Student: The target is spore-associated protein A from Actinomycetes.

Target sequence: MRIGRKAASIALALGLGAGGVLGTAAPAAAATYGGECGSGYGVVNSAPIGSLGTVFLTYNNSNGNNCAVAKRNSAGSAVLIEVGLSIYPEGNHWDAYEGDYFTSYAGPVYLNAAGRCVSWMGRISGTEGGDRGTNCG

Starting minibinder: NFVADLREALEENEPKNAEESAKVQTKLIFERRGNAGAVEFFRLTSSPLKELGYTLEEVRKMSREELREVIEEILERRIERAKQ

In silico complex, binder last:
Amino acid sequence: MRIGRKAASIALALGLGAGGVLGTAAPAAAATYGGECGSGYGVVNSAPIGSLGTVFLTYNNSNGNNCAVAKRNSAGSAVLIEVGLSIYPEGNHWDAYEGDYFTSYAGPVYLNAAGRCVSWMGRISGTEGGDRGTNCG
Amino acid sequence: NFVADLREALEENEPKNAEESAKVQTKLIFERRGNAGAVEFFRLTSSPLKELGYTLEEVRKMSREELREVIEEILERRIERAKQ
């Protein structure tokens, strides 16, 4: 048995706030990106949709496309889920959009906006998240 | 605008799933907006349209019957995805 100072260091591992420190409370409540945009797309931004889900903005360096998905924190009975993409400034409409009754997520939707700022949104049961004029380059 | 009209129609009709929703969407497109509504739907869903082998230029030239068939195929694929 290693007693003494190394055991005291191990007892400080009782600061097992590992659960709390490893973000087990916050990340477990939020949706995670599951690769819904397909090969070559990596997350470049995200925003909460209130407490209900997350909208992810992804980008593919090989083809210059953005893709977005809006995803619930928990799947359930079908609800209205919407996702949209536009080249900023979007005015009063979207360049790519999907909205329907889904159990888990809406999208993927795609838009080539390489070198331009994008506006992107997700909406779940009337609650909207997203951002405008981001990822400009 | 089309997205606002779509959202209103879906929220008013309260479909229970994508299958019921497709009927609401088809009615909105053709009853309220006609062929221009179909083209607007395709502009928003250009990746599914391309996957079926069509361009926006091609769909602008289609008859109403042809537009309905393409829209129904896109919505049917969405229904199948919504079940999974």

Tutor: All structures and binding effects here are computed predictions, not measurements.

Student: How does the first step, A18→L with V70→I, affect recognition of the target?

Tutor: Predicted recognition improves, making this the working design. In binder helix 2, A18 only grazes target D100 and Y101, whereas the longer leucine rests against D100 and F102. Binder L10 also gains target L80, while binder R81 leaves F102. Position 70 makes no lasting contact, so leucine is the likelier contributor, though neither swap is isolated.

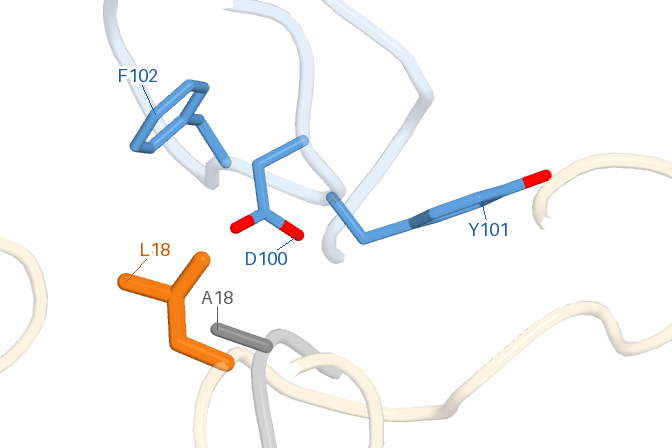
A18→L beside target D100, Y101 and F102, with the old side chain gray, the new orange and target residues blue. In every panel, a dashed line is a polar contact in that particular model; the description keeps to bonds found in a majority of the models.

Student: Is binding enhanced by V3→F, L10→Q and E14→L?

Tutor: No, predicted binding is greatly diminished, with no reliable placement. In helix 1, V3 ordinarily meets target W94 and Y97, and L10 meets target L80 and Y101; loop residue E14 is peripheral. Added bulk and polarity may spoil these hydrophobic patches.

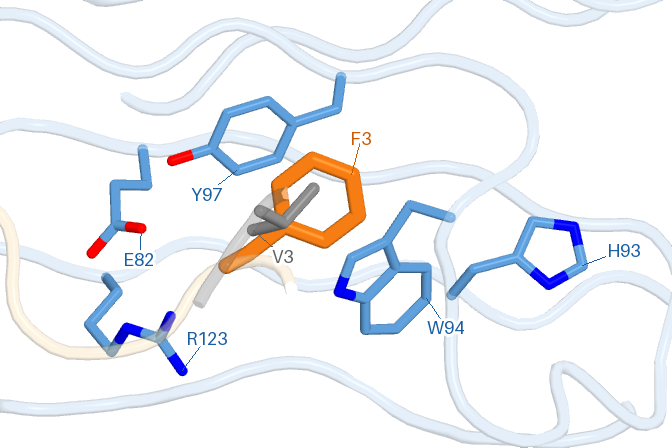
V3→F near target W94 and Y97.

Student: I can only budget for improvements. Do L18→P, Q25→I and A36→D qualify?

Tutor: They don't; predicted binding is flat, so the working design stays. Proline keeps leucine's packing against target D100 and F102, isoleucine gives up Q25's hydrogen bond to D100, and binder position 36 has no stable contact. Binder A82 gains target F102, perhaps compensating.

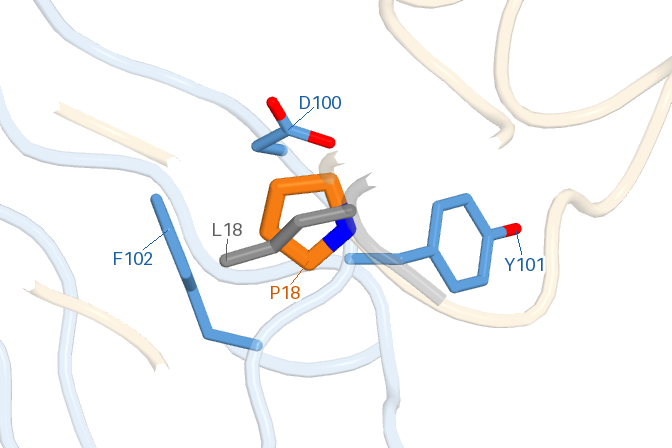
L18→P beside target D100, Y101 and F102.

Student: Should I expect R78→Y with R81→N to leave binding intact, or change it?

Tutor: Expect a change, much for the worse, with no dependable pose. Both helix 6 arginines form salt bridges with target E98, and R78 also pairs with target D100. Neutral replacements probably leave this acidic patch without partners.

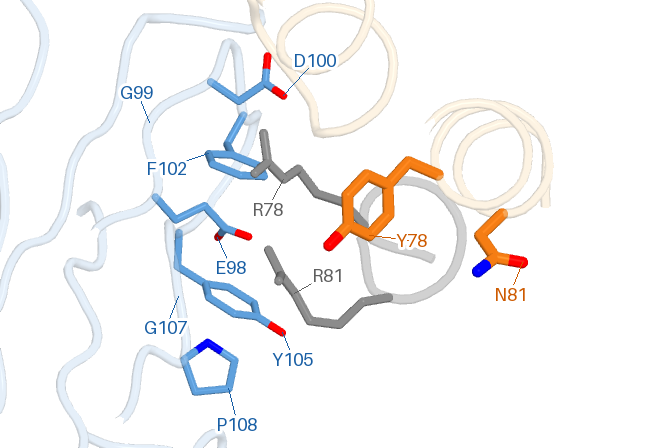
R78→Y and R81→N overlaid on the earlier pose, near target E98 and D100.

Student: Could V3→M, E11→V and P15→N give a tighter hold?

Tutor: No, the modelled hold is far looser and the placement uncertain. Valine cannot keep E11's salt bridge to target R123, and the other swaps alter residues lying against target W94, Y97 and Y101. Any could be responsible.

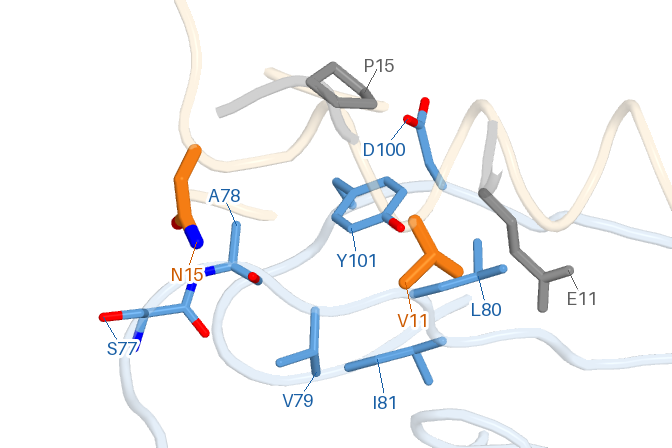
E11→V and P15→N overlaid on the earlier pose, near target L80 and Y101.

Student: Do L10→I, P15→G and L18→A make the binder stick better?

Tutor: No, they make predicted binding much worse. Isoleucine keeps target Y101 but trades L80 for D100, while glycine and alanine lose their predecessors' packing. Binder E11's bridge to target R123 also goes. Smaller side chains seem to cover this aromatic surface poorly.

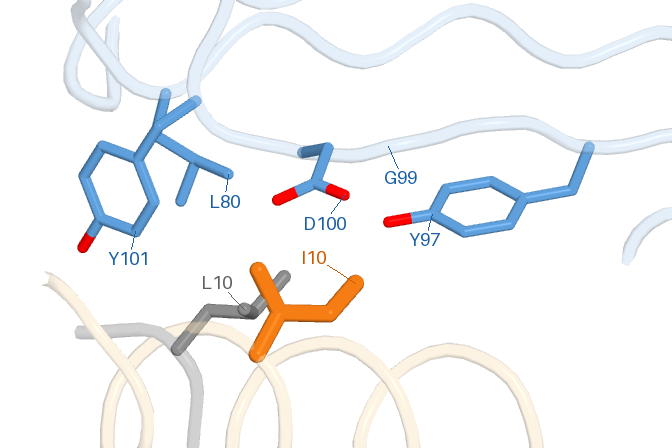
L10→I among target L80, D100 and Y101.

Student: What do V3→S, L18→Y and R78→K do to recognition?

Tutor: Predicted recognition suffers badly. Serine keeps target Y97 but loses W94, tyrosine merely brushes target Y101, and lysine holds target E98 without D100 or F102. Arginine's broad, flat tip may span partners that lysine cannot hold together.

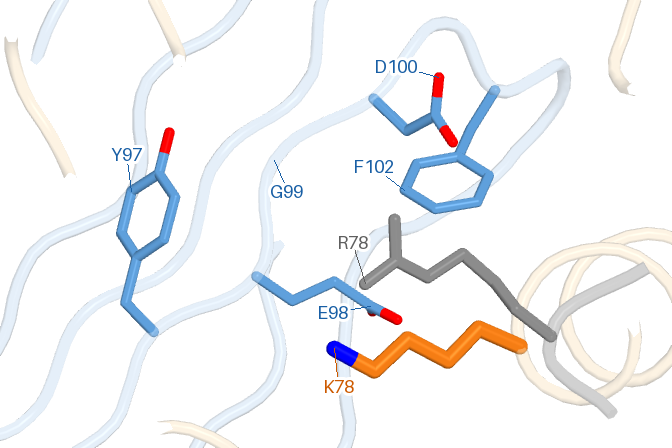
R78→K near target E98, D100 and F102.

Student: Does R78→Q with R81→Y enhance binding?

Tutor: No, computed binding is sharply diminished, and no convincing pose emerges. Both replacements can hydrogen-bond, but neither offers target E98 and D100 a positive charge, suggesting that polarity alone is insufficient.

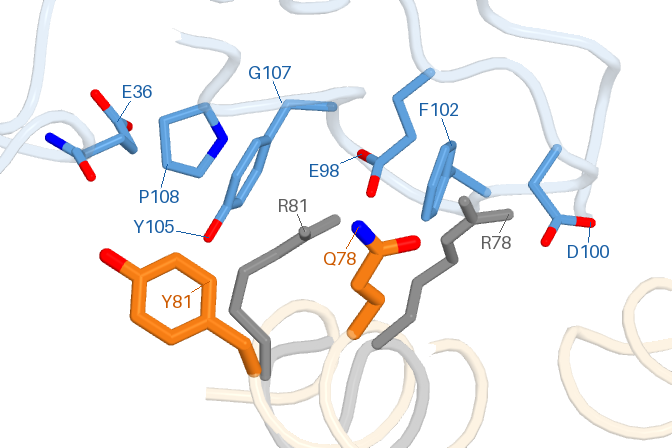
R78→Q and R81→Y overlaid on the earlier pose, near target E98 and D100.

Student: Do P15→W, K16→R and R81→W earn a place in my budget?

Tutor: They don't; predicted binding drops steeply, without a trustworthy placement. Tryptophan removes the charge R81 offers target E98 and may crowd target Y101, where P15 sits. Binder K16 only skims target A78, making that swap a less obvious cause.

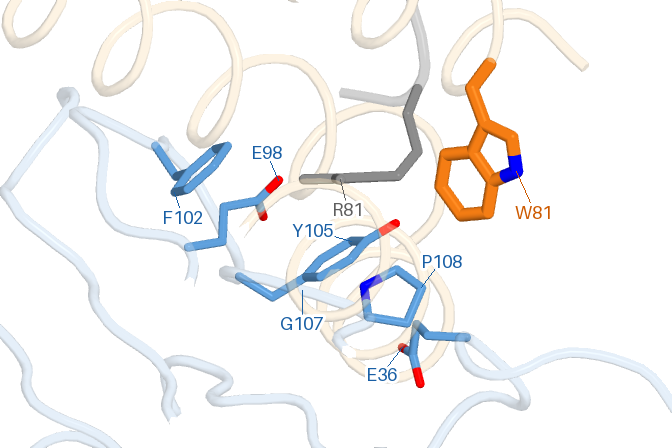
R81→W overlaid on the earlier pose, near target E98 and G107.

Student: Would V3→S, R43→K and R78→K leave binding intact?

Tutor: They change predicted binding, much for the worse. In helix 3, R43 bridges to target D95 and hydrogen-bonds to the W94 backbone; lysine does neither. K78 bridges to target D100 but no longer E98, and serine again loses W94. Conserving charge does not guarantee conserving contacts.

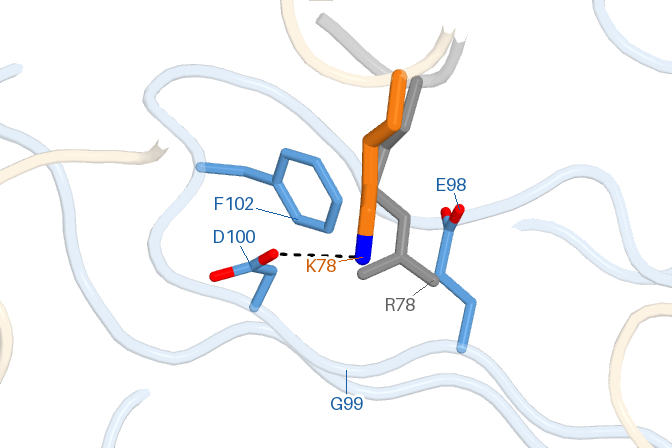
R78→K beside target E98, D100 and F102.

Student: Could L10→K with E11→R tighten the hold?

Tutor: No, the expected hold is much looser. Lysine exchanges packing against target L80 and Y101 for a hydrogen bond to the G99 backbone. Reversing E11's charge removes its bridge to target R123 and may add repulsion.

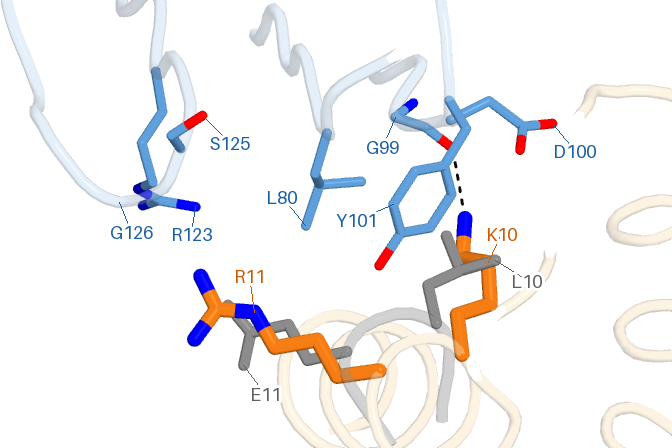
L10→K and E11→R near target L80, Y101 and R123.

Student: In your view, does R7→Y with R81→N help the binder stick?

Tutor: No, modelled binding is far worse. In helix 1, tyrosine lies against target L80, abandoning R7's salt bridge to target E82. The short asparagine keeps neither of R81's links, to target E98 and the G107 backbone. Binder E11 loses its contacts too.

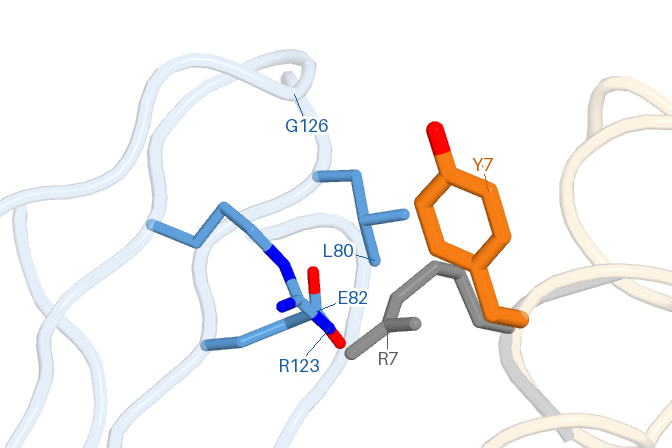
R7→Y near target L80, E82 and R123.

Student: How does recognition respond to T26→I, F42→L and T45→N?

Tutor: Predicted recognition improves, and all three swaps join the working design. Their contacts don't explain it: binder positions 26 and 42, in helices 2 and 3, have no lasting target contact, and loop position 45 only grazes target Y97 before and after. An effect on the binder's own fold is possible.

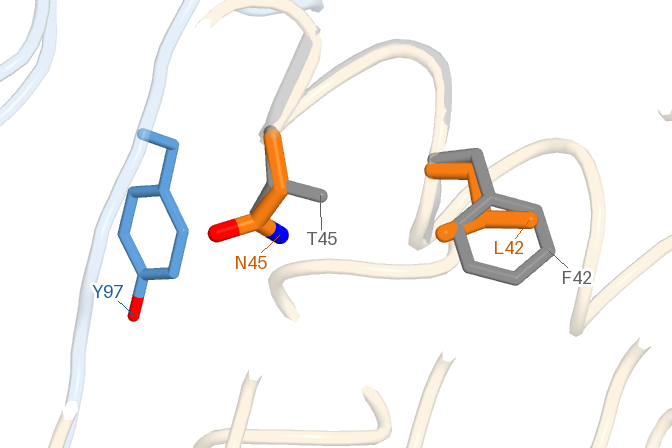
T45→N and F42→L with target Y97.

Student: Is binding enhanced when the next step adds N45→F, R81→T and A82→L?

Tutor: No, predicted binding is heavily diminished, with no credible pose. In the working design, R81 engages target E98, G107 and P108, while binder N45 and A82 make little contact. Losing arginine is a plausible cause, though the bulkier replacements could also interfere.

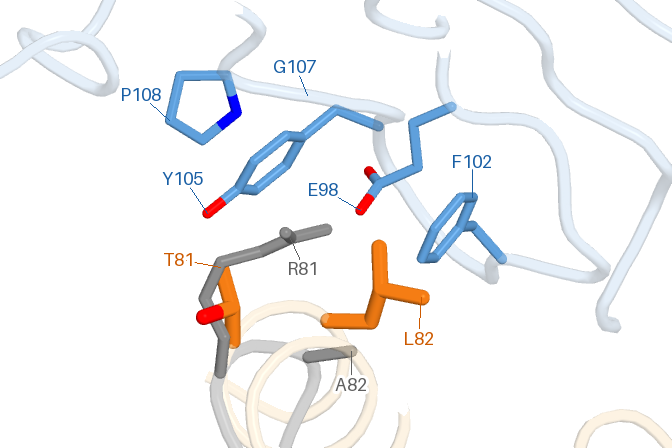
R81→T and A82→L overlaid on the earlier pose, near target E98 and P108.

Student: Do E11→D, S47→L and A82→L qualify as an improvement?

Tutor: They don't; computed binding goes far down, and the binder sits differently. The shorter aspartate lacks E11's contacts with target L80 and R123, and helix 4 loses S47's packing against target Y110. Binder L82 now meets target I87 and R116, outside the previous site.

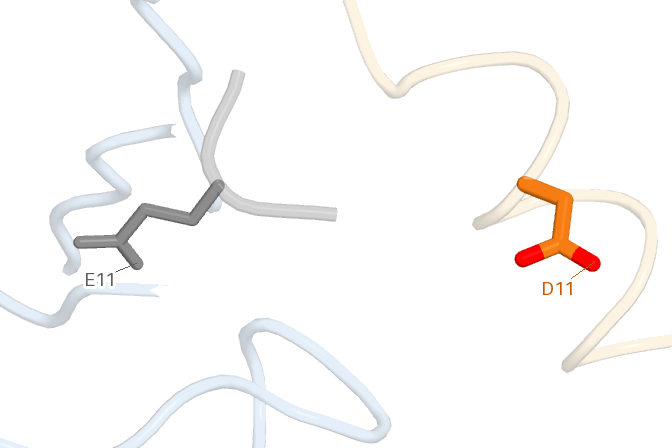
E11→D, with the old binder overlaid on the new pose and no target residue close enough to draw.

Student: Should I expect E14→D with Q25→I to change binding?

Tutor: Yes, the prediction is much worse, and the pose shifts. Q25's hydrogen bond to target D100 disappears, as does E14's faint touch on target Y101. Since Q25→I is tolerated in an earlier combination, the aspartate or the surrounding sequence may matter.

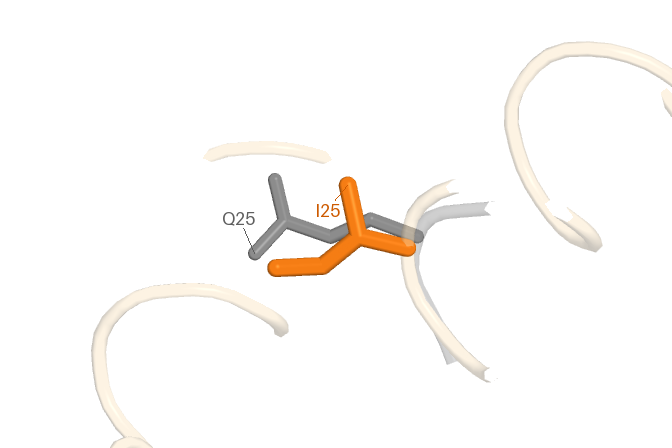
Q25→I, with the old binder overlaid on the new pose and no target residue within drawing range.

Student: Could L18→V with R78→E strengthen the hold?

Tutor: No, the predicted hold is far looser, with no settled placement. Glutamate puts negative charge where R78 faces target E98 and D100, probably repelling them. Valine may also lack leucine's reach to target F102.

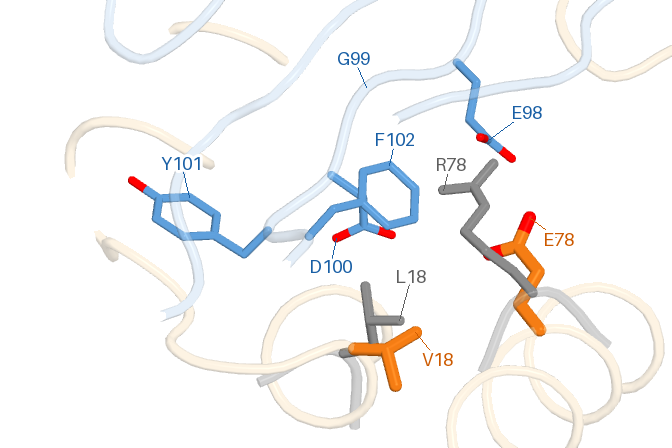
R78→E and L18→V overlaid on the earlier pose, near target E98, D100 and F102.

Student: Would E11→R, L18→F and Q25→D make it stick better?

Tutor: No, expected binding is much worse and the pose unreliable. Like charges would face each other where E11 pairs with target R123 and Q25 with target D100. Phenylalanine's own effect cannot be separated out.

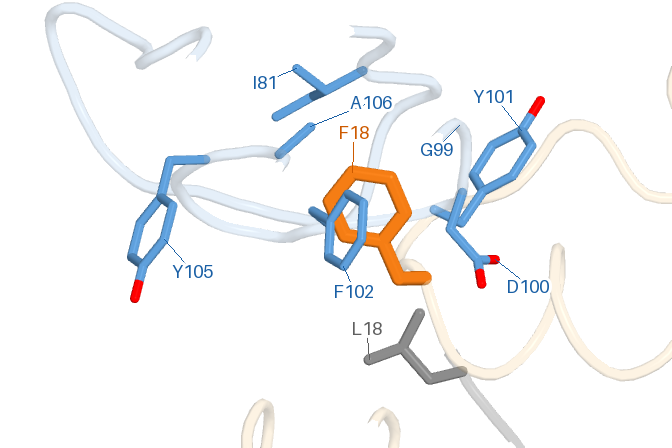
L18→F overlaid on the earlier pose, near target D100, Y101 and F102.

Student: How do K16→S, L18→P and S21→A affect recognition?

Tutor: Predicted recognition suffers. Alanine cannot make S21's hydrogen bond to target D100, and neither S16 nor P18 keeps a stable contact. Proline does retain that position's packing in an earlier step, so its effect seems to depend on context.

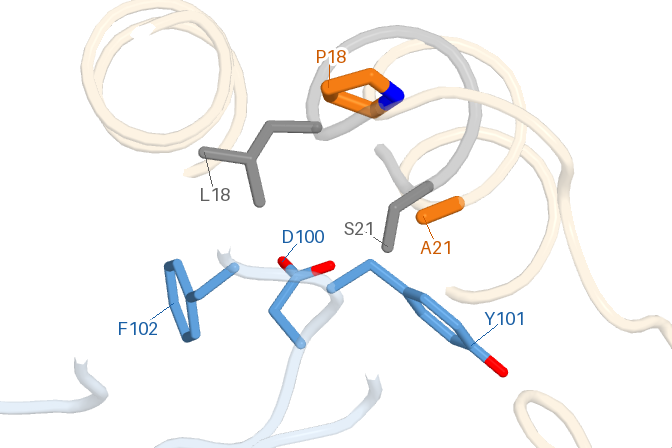
L18→P and S21→A near target D100, Y101 and F102.

Student: Which design is best overall?

Tutor: The working design carrying A18→L, T26→I, F42→L, T45→N and V70→I. Its predicted binding is far better than the starting design's, and its interface is confidently modelled.

Final sequence: NFVADLREALEENEPKNLEESAKVQIKLIFERRGNAGAVEFLRLNSSPLKELGYTLEEVRKMSREELREIIEEILERRIERAKQ

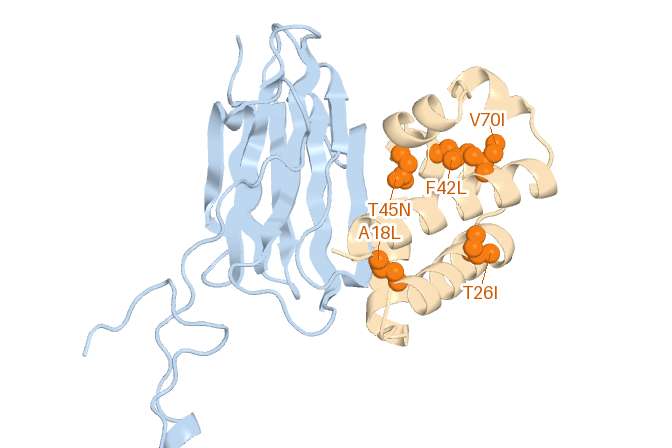
The final complex, with the target pale blue, the binder pale orange and side chains differing from the start as orange spheres.

Student: What does this target want from a binder?

Tutor: The predictions favor matched charges around hydrophobic packing on its strands. Binder R78 and R81 serve the acidic patch of target E98 and D100, while binder R43, R7 and E11 pair with target D95, E82 and R123, respectively. Neutral, polar S21 and Q25 on the binder hydrogen-bond to D100.

They also favor moderately sized nonpolar side chains: binder V3, L6 and L44 over the target's W94 and Y97 patch, binder L10 and P15 against target Y101, and binder L18 against target D100 and F102. L44 adds a backbone hydrogen bond to Y97.

Variants that replace those arginines, even with lysine, alter E11, or put polar residues at binder positions 3 or 10 all fare poorly in the predictions. Because every step combines swaps, these preferences remain inferences about individual positions.